# Fitting a minibinder to a peptidyl-prolyl isomerase

A phenylalanine stands on a helix of this target, a peptidyl-prolyl cis-trans isomerase, offering its flat, nonpolar ring to a binder. Nearby loops add tyrosines, prolines and stretches of accessible backbone. A script edited a 63-residue minibinder against this site, making each trial from the best design so far, here called the baseline. Structures and outcomes were computed rather than measured, with effects judged by comparing predicted interfaces.

Target sequence: MCIDPSRTYTAEINTNKGISDVALDLKAAPNTVNNFVFLARNHYFDNLTFHRIVPGFVLQGGDPEGTGAGGPGYTIADELPEAGQYKLGSLAMANSGPNTNGSQFFIVSGDQGAQLDPQYSLFGQVTNGLDVVSQIDALGTPGDGKPAEPITMSSVTIKES

Starting binder: MTEEQKLRVLKVQLLYLIENGFNEKLEKKVKKRFKKLKKKYGSKHKEFFDKMKEIFKENGIKV

The predicted pose of the binder on its target:
Amino acid sequence: MCIDPSRTYTAEINTNKGISDVALDLKAAPNTVNNFVFLARNHYFDNLTFHRIVPGFVLQGGDPEGTGAGGPGYTIADELPEAGQYKLGSLAMANSGPNTNGSQFFIVSGDQGAQLDPQYSLFGQVTNGLDVVSQIDALGTPGDGKPAEPITMSSVTIKES
Amino acid sequence: MTEEQKLRVLKVQLLYLIENGFNEKLEKKVKKRFKKLKKKYGSKHKEFFDKMKEIFKENGIKV
Repeated sequence: MCIDPSRTYTAEINTNKGISDVALDLKAAPNTVNNFVFLARNHYFDNLTFHRIVPGFVLQGGDPEGTGAGGPGYTIADELPEAGQYKLGSLAMANSGPNTNGSQFFIVSGDQGAQLDPQYSLFGQVTNGLDVVSQIDALGTPGDGKPAEPITMSSVTIKES
Repeated sequence: MTEEQKLRVLKVQLLYLIENGFNEKLEKKVKKRFKKLKKKYGSKHKEFFDKMKEIFKENGIKV
């Protein structure tokens, strides 16, 4: 485990549309947060995209292939919340069924995302830059979520305190 | 994936393998990926592959 559970972790997600700050929830999802921090510290997310953006639902990214099928080649187990815990700015892991979490994650961008069943490991919350989340969300497409222009994460920087 | 992204995926796979114990399926995948990428990019990224090889050696994994 590369994180210290007695410390506080935040992420700065730097995009071509601005910066969002995220509080990482070690108490709710310690292994998920550890995986996210591990990937970020190894520059895994550098220049990856939000490849699927569905307005009012989610911004999904963290796939090195940019297709929705990619990941780090390993999976981690679920750390699921209680029902009704997703809200605007929640970060959760994308998956293809139980215990298939890799590196893809999403940010809840509206009410449709907040109504998701508790099948996704909830591991963080946007604390600053919800205006950036909203700007990115507006560039999405209903249905398939193909963004109107490339939305790139230039970096994900971890702060420990 | 770009060349750099492929190397990053290899690195995180190897680091995950050694940190999380023996997983024969992942070990085979990582070794195969290492050999493939080293053949293709090894001369350009010599330091990266030398470091990966040291990590394999330190953990008793033949490549």

The binder's first helix made most of the starting contacts. Its V12 and L15 met that phenylalanine, target F38, while Y16 rested against target Y74. Binder R8 and Q13, along with K29 on the second helix, formed hydrogen bonds to the target's backbone.

## The first helix and the aromatic patch

Trial 1 made Y16L, and the variant showed far poorer predicted binding. The binder's tyrosine had lain against target Y74, and with leucine there the binder could not be placed reliably. Leucine is nonpolar but branched, so it may be a poor substitute for a flat ring beside another ring.

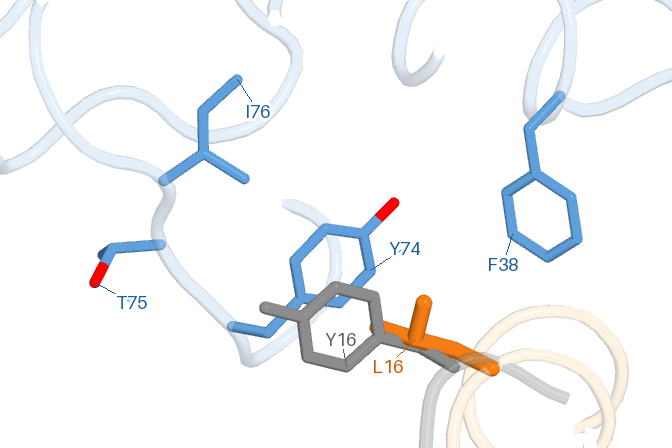
Y16L near target F38, Y74 and I76, with the old side chain gray, the new one orange and target residues blue. The close-ups each come from a single predicted structure, whose polar contacts are dashed; some don't hold up in repeat predictions, and the text doesn't count them.

In trial 2, L15K appeared strongly detrimental to modelled binding. The lysine still touched target F38 and added a hydrogen bond to target N42, but binder V12 lost contact with target L39 and N42. New contacts from binder V9 and Y16 did not compensate. A charged group beside F38 probably suited this patch less well than leucine.

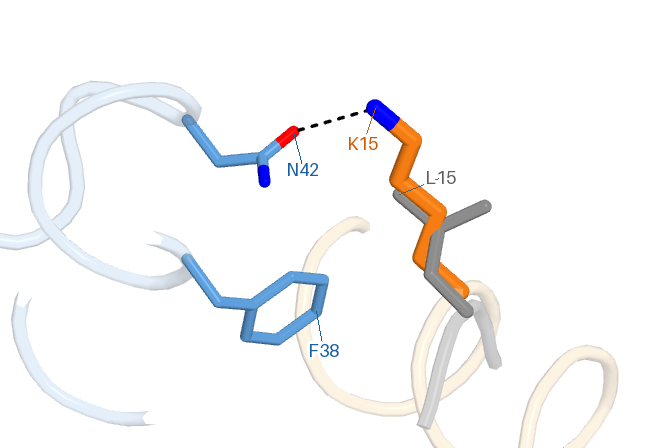
L15K beside target F38 and N42.

Trial 3 combined M1I, R8I, K11P and K29R, giving a binder expected to bind far less avidly than the baseline. Binder M1 had covered target P64 and E65, K11 had grazed target N42, and R8 and K29 had bonded to the backbone of target D46 and G73, respectively. No dependable arrangement emerged afterward. Proline may have disrupted the first helix, though its effect was not isolated.

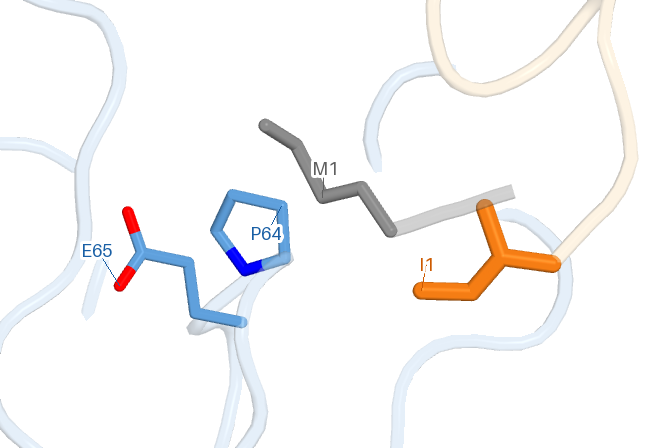
M1I near target P64 and E65, with the variant laid onto the earlier pose.

## The second helix and the target's backbone

Trial 4 made R33L on the second helix, and the variant showed better predicted binding, becoming the baseline. Neither arginine nor leucine kept up any contact with the target, so the contacts did not explain the gain.

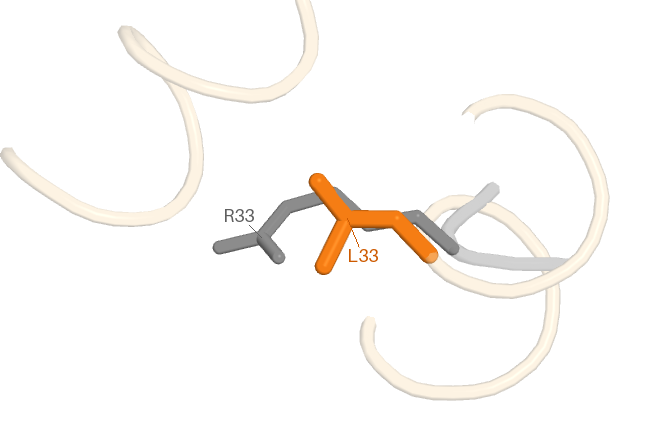
R33L, with no target residue close enough to be drawn.

In trial 5, K29Y appeared very harmful to computed binding. Lysine had reached target G73 and bonded to its backbone, whereas tyrosine found no lasting contact. Binder R8 also lost a hydrogen bond that it made to the backbone of target H43 in this baseline. Glycine leaves its backbone accessible, and a flexible polar side chain may reach it more easily than a rigid ring.

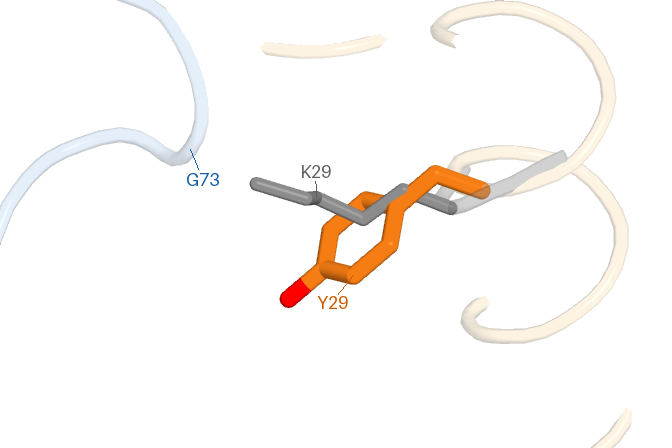
K29Y near target G73.

Trial 6 brought together R8A, Q13F, Y16Q and K29R, and this binder was predicted to hold the target much less avidly than the baseline. The edits removed the groups that had bonded to the backbone of target H43, D46 and P72, took away the ring facing Y74, and changed the partner of G73. The binder's placement became uncertain, and no single edit could be blamed.

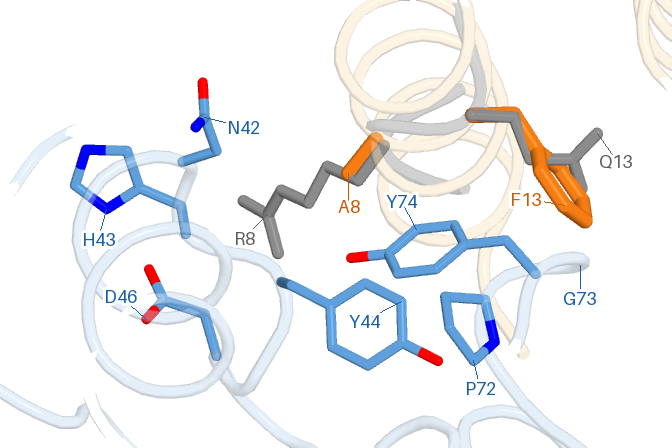
R8A and Q13F near target H43, D46, P72 and G73, with the variant laid onto the earlier pose.

Trial 7 made T2S, Q5T, I18V and K29Q. The variant showed better modelled binding, and all four edits joined R33L in the baseline. Binder Q5 had touched target L48 and bonded to the backbone of N47, while the smaller T5 sat against target P64. Binder Q29 kept the hydrogen bond to target G73, so that bond did not need a positive charge. Binder positions 2 and 18 had no persistent target contact before or after. The credit belonged to the set as a whole.

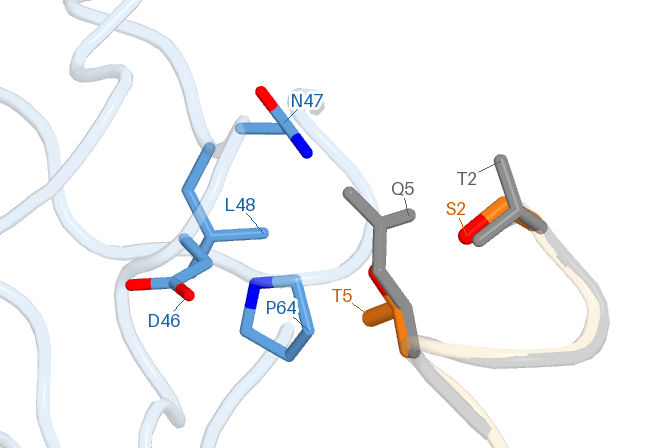
Q5T and T2S, shown with target D46, N47, L48 and P64.

## Around F38 and Y74

In trial 8, K11L, L15Q, E19N and L26V together appeared detrimental to predicted binding. Binder Q15 still lay against target F38, and Q29 gained contact with target G73, while the other edited positions only skimmed the surface. A polar amide against F38 was a plausible cost, echoing L15K, but this trial could not separate it from the rest.

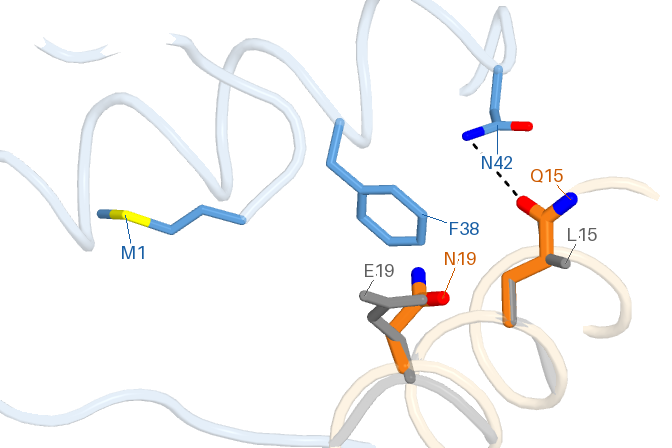
L15Q and E19N near target M1, F38 and N42.

Trial 9 made Y16H, and the binder was expected to bind about as avidly as the baseline, which kept its tyrosine. Histidine preserved the contact with target Y74. Set beside Y16L, this suggested that a flat aromatic ring mattered more here than hydrophobicity alone.

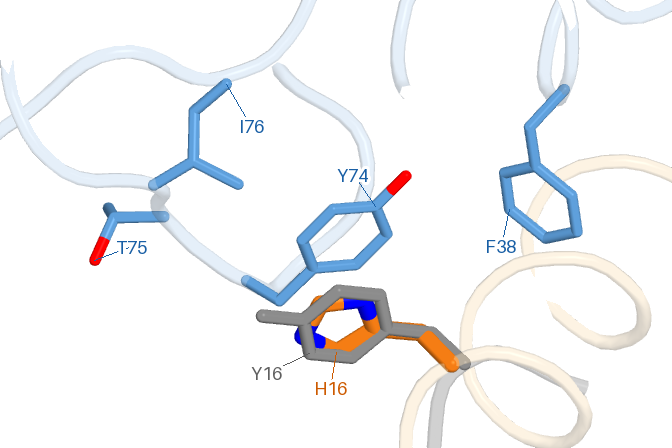
Y16H near target F38, Y74, T75 and I76.

Trial 10 combined K11Y, Q13L, Y16R and L26Y, and the variant showed much poorer computed binding. Binder K11 and L26 had been peripheral, but Q13 had bonded to the backbone of target P72 and Y16 had met target Y74. The prediction no longer settled on a trustworthy complex. Leucine's side chain cannot form that hydrogen bond and arginine has no aromatic ring, so either edit might have contributed.

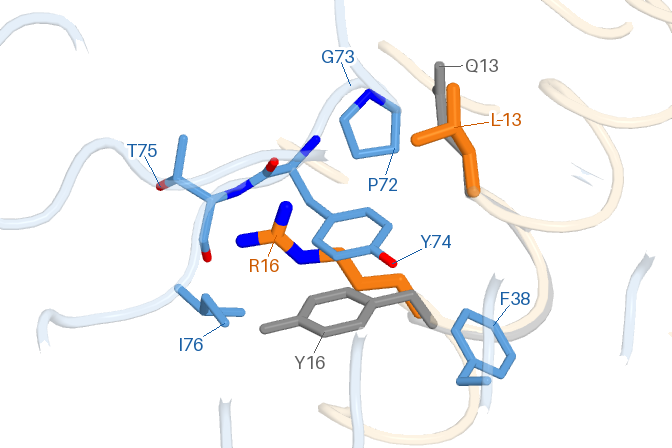
Y16R and Q13L near target F38, P72, G73 and Y74, with the variant laid onto the earlier pose.

In trial 11, V9M, V12Y, Q13Y and L15K appeared severely detrimental to modelled binding. Binder V12 had nestled among target F38, L39, N42 and Y44, flanked by V9 on target P64, Q13 on P72 and L15 on F38. The variant sat differently: M9 met target F57 and Q112, Y12 met Q112, Y13 met P55 and P142, and K15 had no stable partner. The larger side chains may not have fitted the original site.

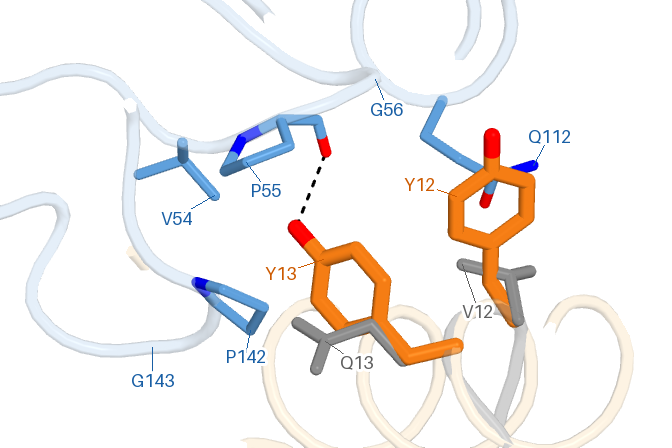
V12Y and Q13Y near target P55, Q112 and P142, with the old binder laid onto the new pose.

Trial 12 made R8K, V12T, L15I and Y16F, and the binder was predicted to bind far less avidly than the baseline. Binder K8 kept the backbone bond to target D46 but lost H43. Binder T12 retained target F38 and Y44 but lost L39 and N42. Meanwhile I15 stayed on target F38, and F16 touched both F38 and Y74. Threonine's hydroxyl may have been unwelcome in valine's largely nonpolar niche, although any of these conservative edits could have shared the cost.

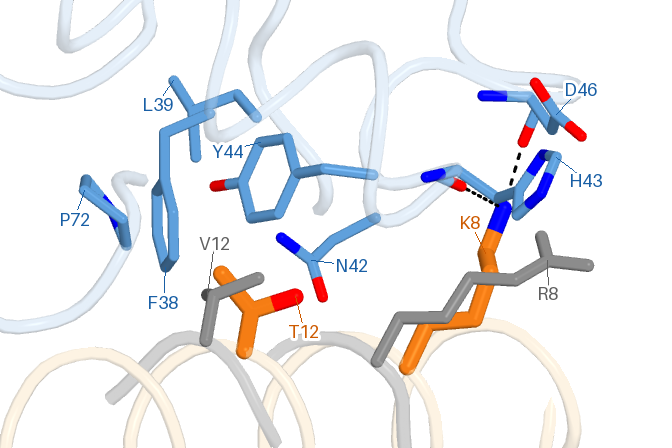
V12T and R8K near target F38, L39, N42, H43, Y44 and D46.

## The rim of the interface

Trial 13 made R8V, and the variant showed essentially unchanged predicted binding, so the baseline stayed. Valine gave up arginine's bonds to the backbone of target H43 and D46 and leaned on Y44 instead. Hydrogen bonds at an interface's edge compete with water, which may be why losing them cost so little.

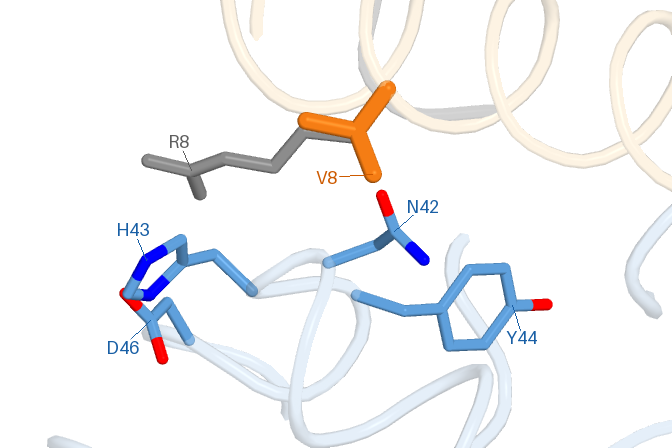
R8V near target N42, H43, Y44 and D46.

In trial 14, T5W appeared detrimental to computed binding. Threonine had touched target P64, and tryptophan covered both P64 and E65, but binder M1 lost its hold on those same residues. Contacts also shifted farther along the first helix. The large ring seemed to displace a neighbor from surface that the binder already used.

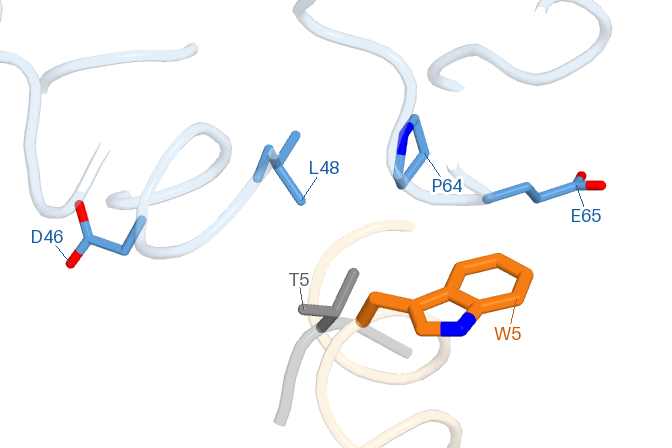
T5W near target L48, P64 and E65.

Trial 15 made L26Q on the second helix, and the binder was expected to bind about as avidly as the baseline. Leucine had only brushed target G73 and Y74, and glutamine made no consistent contact. Binder Q13 lost its packing against target P72, while V9 gained contact there and Y16 reached target I76. The position seemed tolerant, but the edit was not kept.

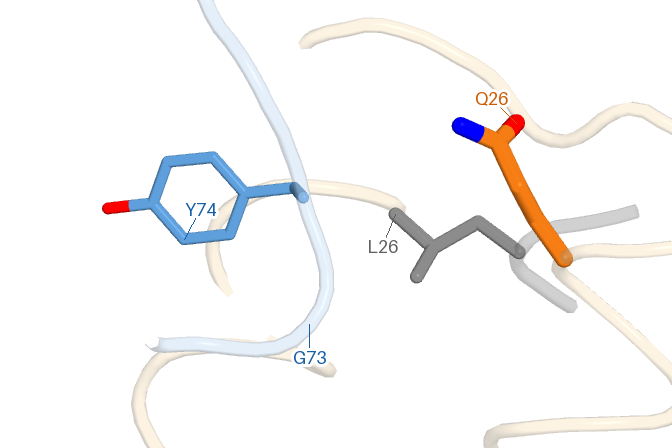
L26Q near target G73 and Y74.

Trial 16 made R8A, and the variant showed roughly unchanged modelled binding, leaving the baseline in place. Alanine lost arginine's hydrogen bonds and scarcely reached target N42, H43 and Y44. This supported the view that those bonds were dispensable, and suggested that R8A alone did not account for trial 6.

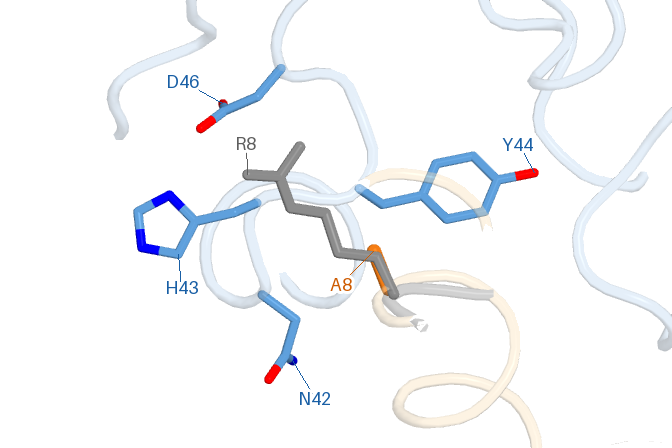
R8A near target N42, H43, Y44 and D46.

In trial 17, E19M appeared inconsequential for predicted binding and was not carried forward. Glutamate on the first helix had lightly touched the target's M1, whereas methionine lay against target F38. Although methionine generally pairs well with aromatic rings, the added contact brought no clear gain.

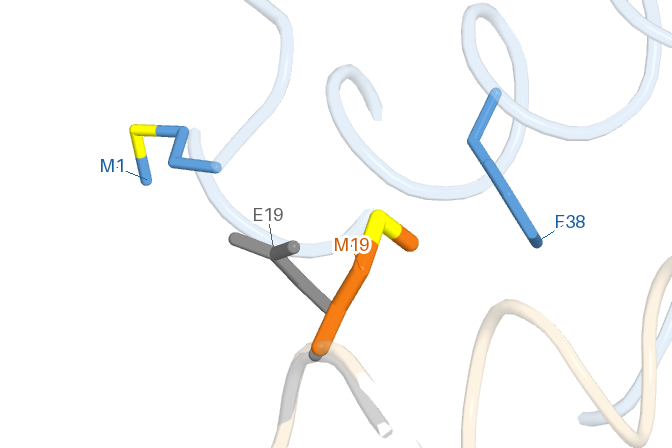
E19M near target M1 and F38.

## The whole interface

The best design came from trial 7 and carried T2S, Q5T, I18V, K29Q and R33L. Its predicted binding was far better than the starting binder's, and its interface was modelled with confidence.

Final binder: MSEETKLRVLKVQLLYLVENGFNEKLEKQVKKLFKKLKKKYGSKHKEFFDKMKEIFKENGIKV

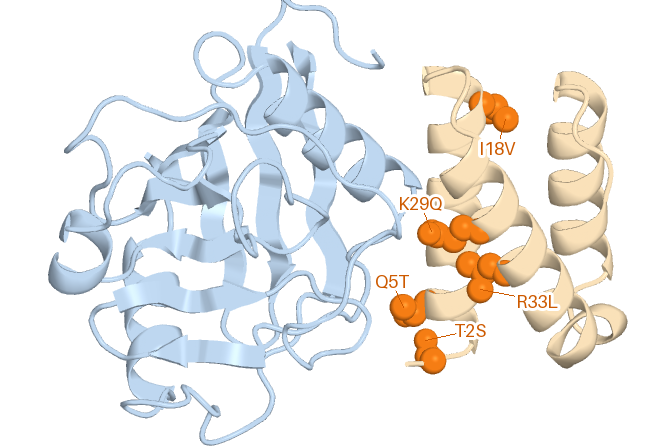
The final complex, with the target pale blue, the binder pale orange and side chains that differ from the start as orange spheres.

The predictions favored a helix presenting compact nonpolar side chains to the target: V12 among F38, L39, N42 and Y44, L15 against F38, and V9 against P64. Binder position 16 did best with a ring facing target Y74, either tyrosine or histidine. Flexible hydrogen bond donors suited the target's backbone, with Q13 at P72 and glutamine or lysine at position 29 reaching G73. The preferences at binder positions 9, 12 and 13 were less certain, since none was edited alone.

At the rim, a modest side chain at binder position 5 left room for the binder's M1, while positions 8, 19 and 26 tolerated the single edits tried. Leucine was favored at 33, for reasons the contacts did not reveal. The predictions argued against lysine at 15, leucine at 16 and bulky rings at 5 or 29, and more tentatively against a large or polar residue at 12 or a proline within the first helix.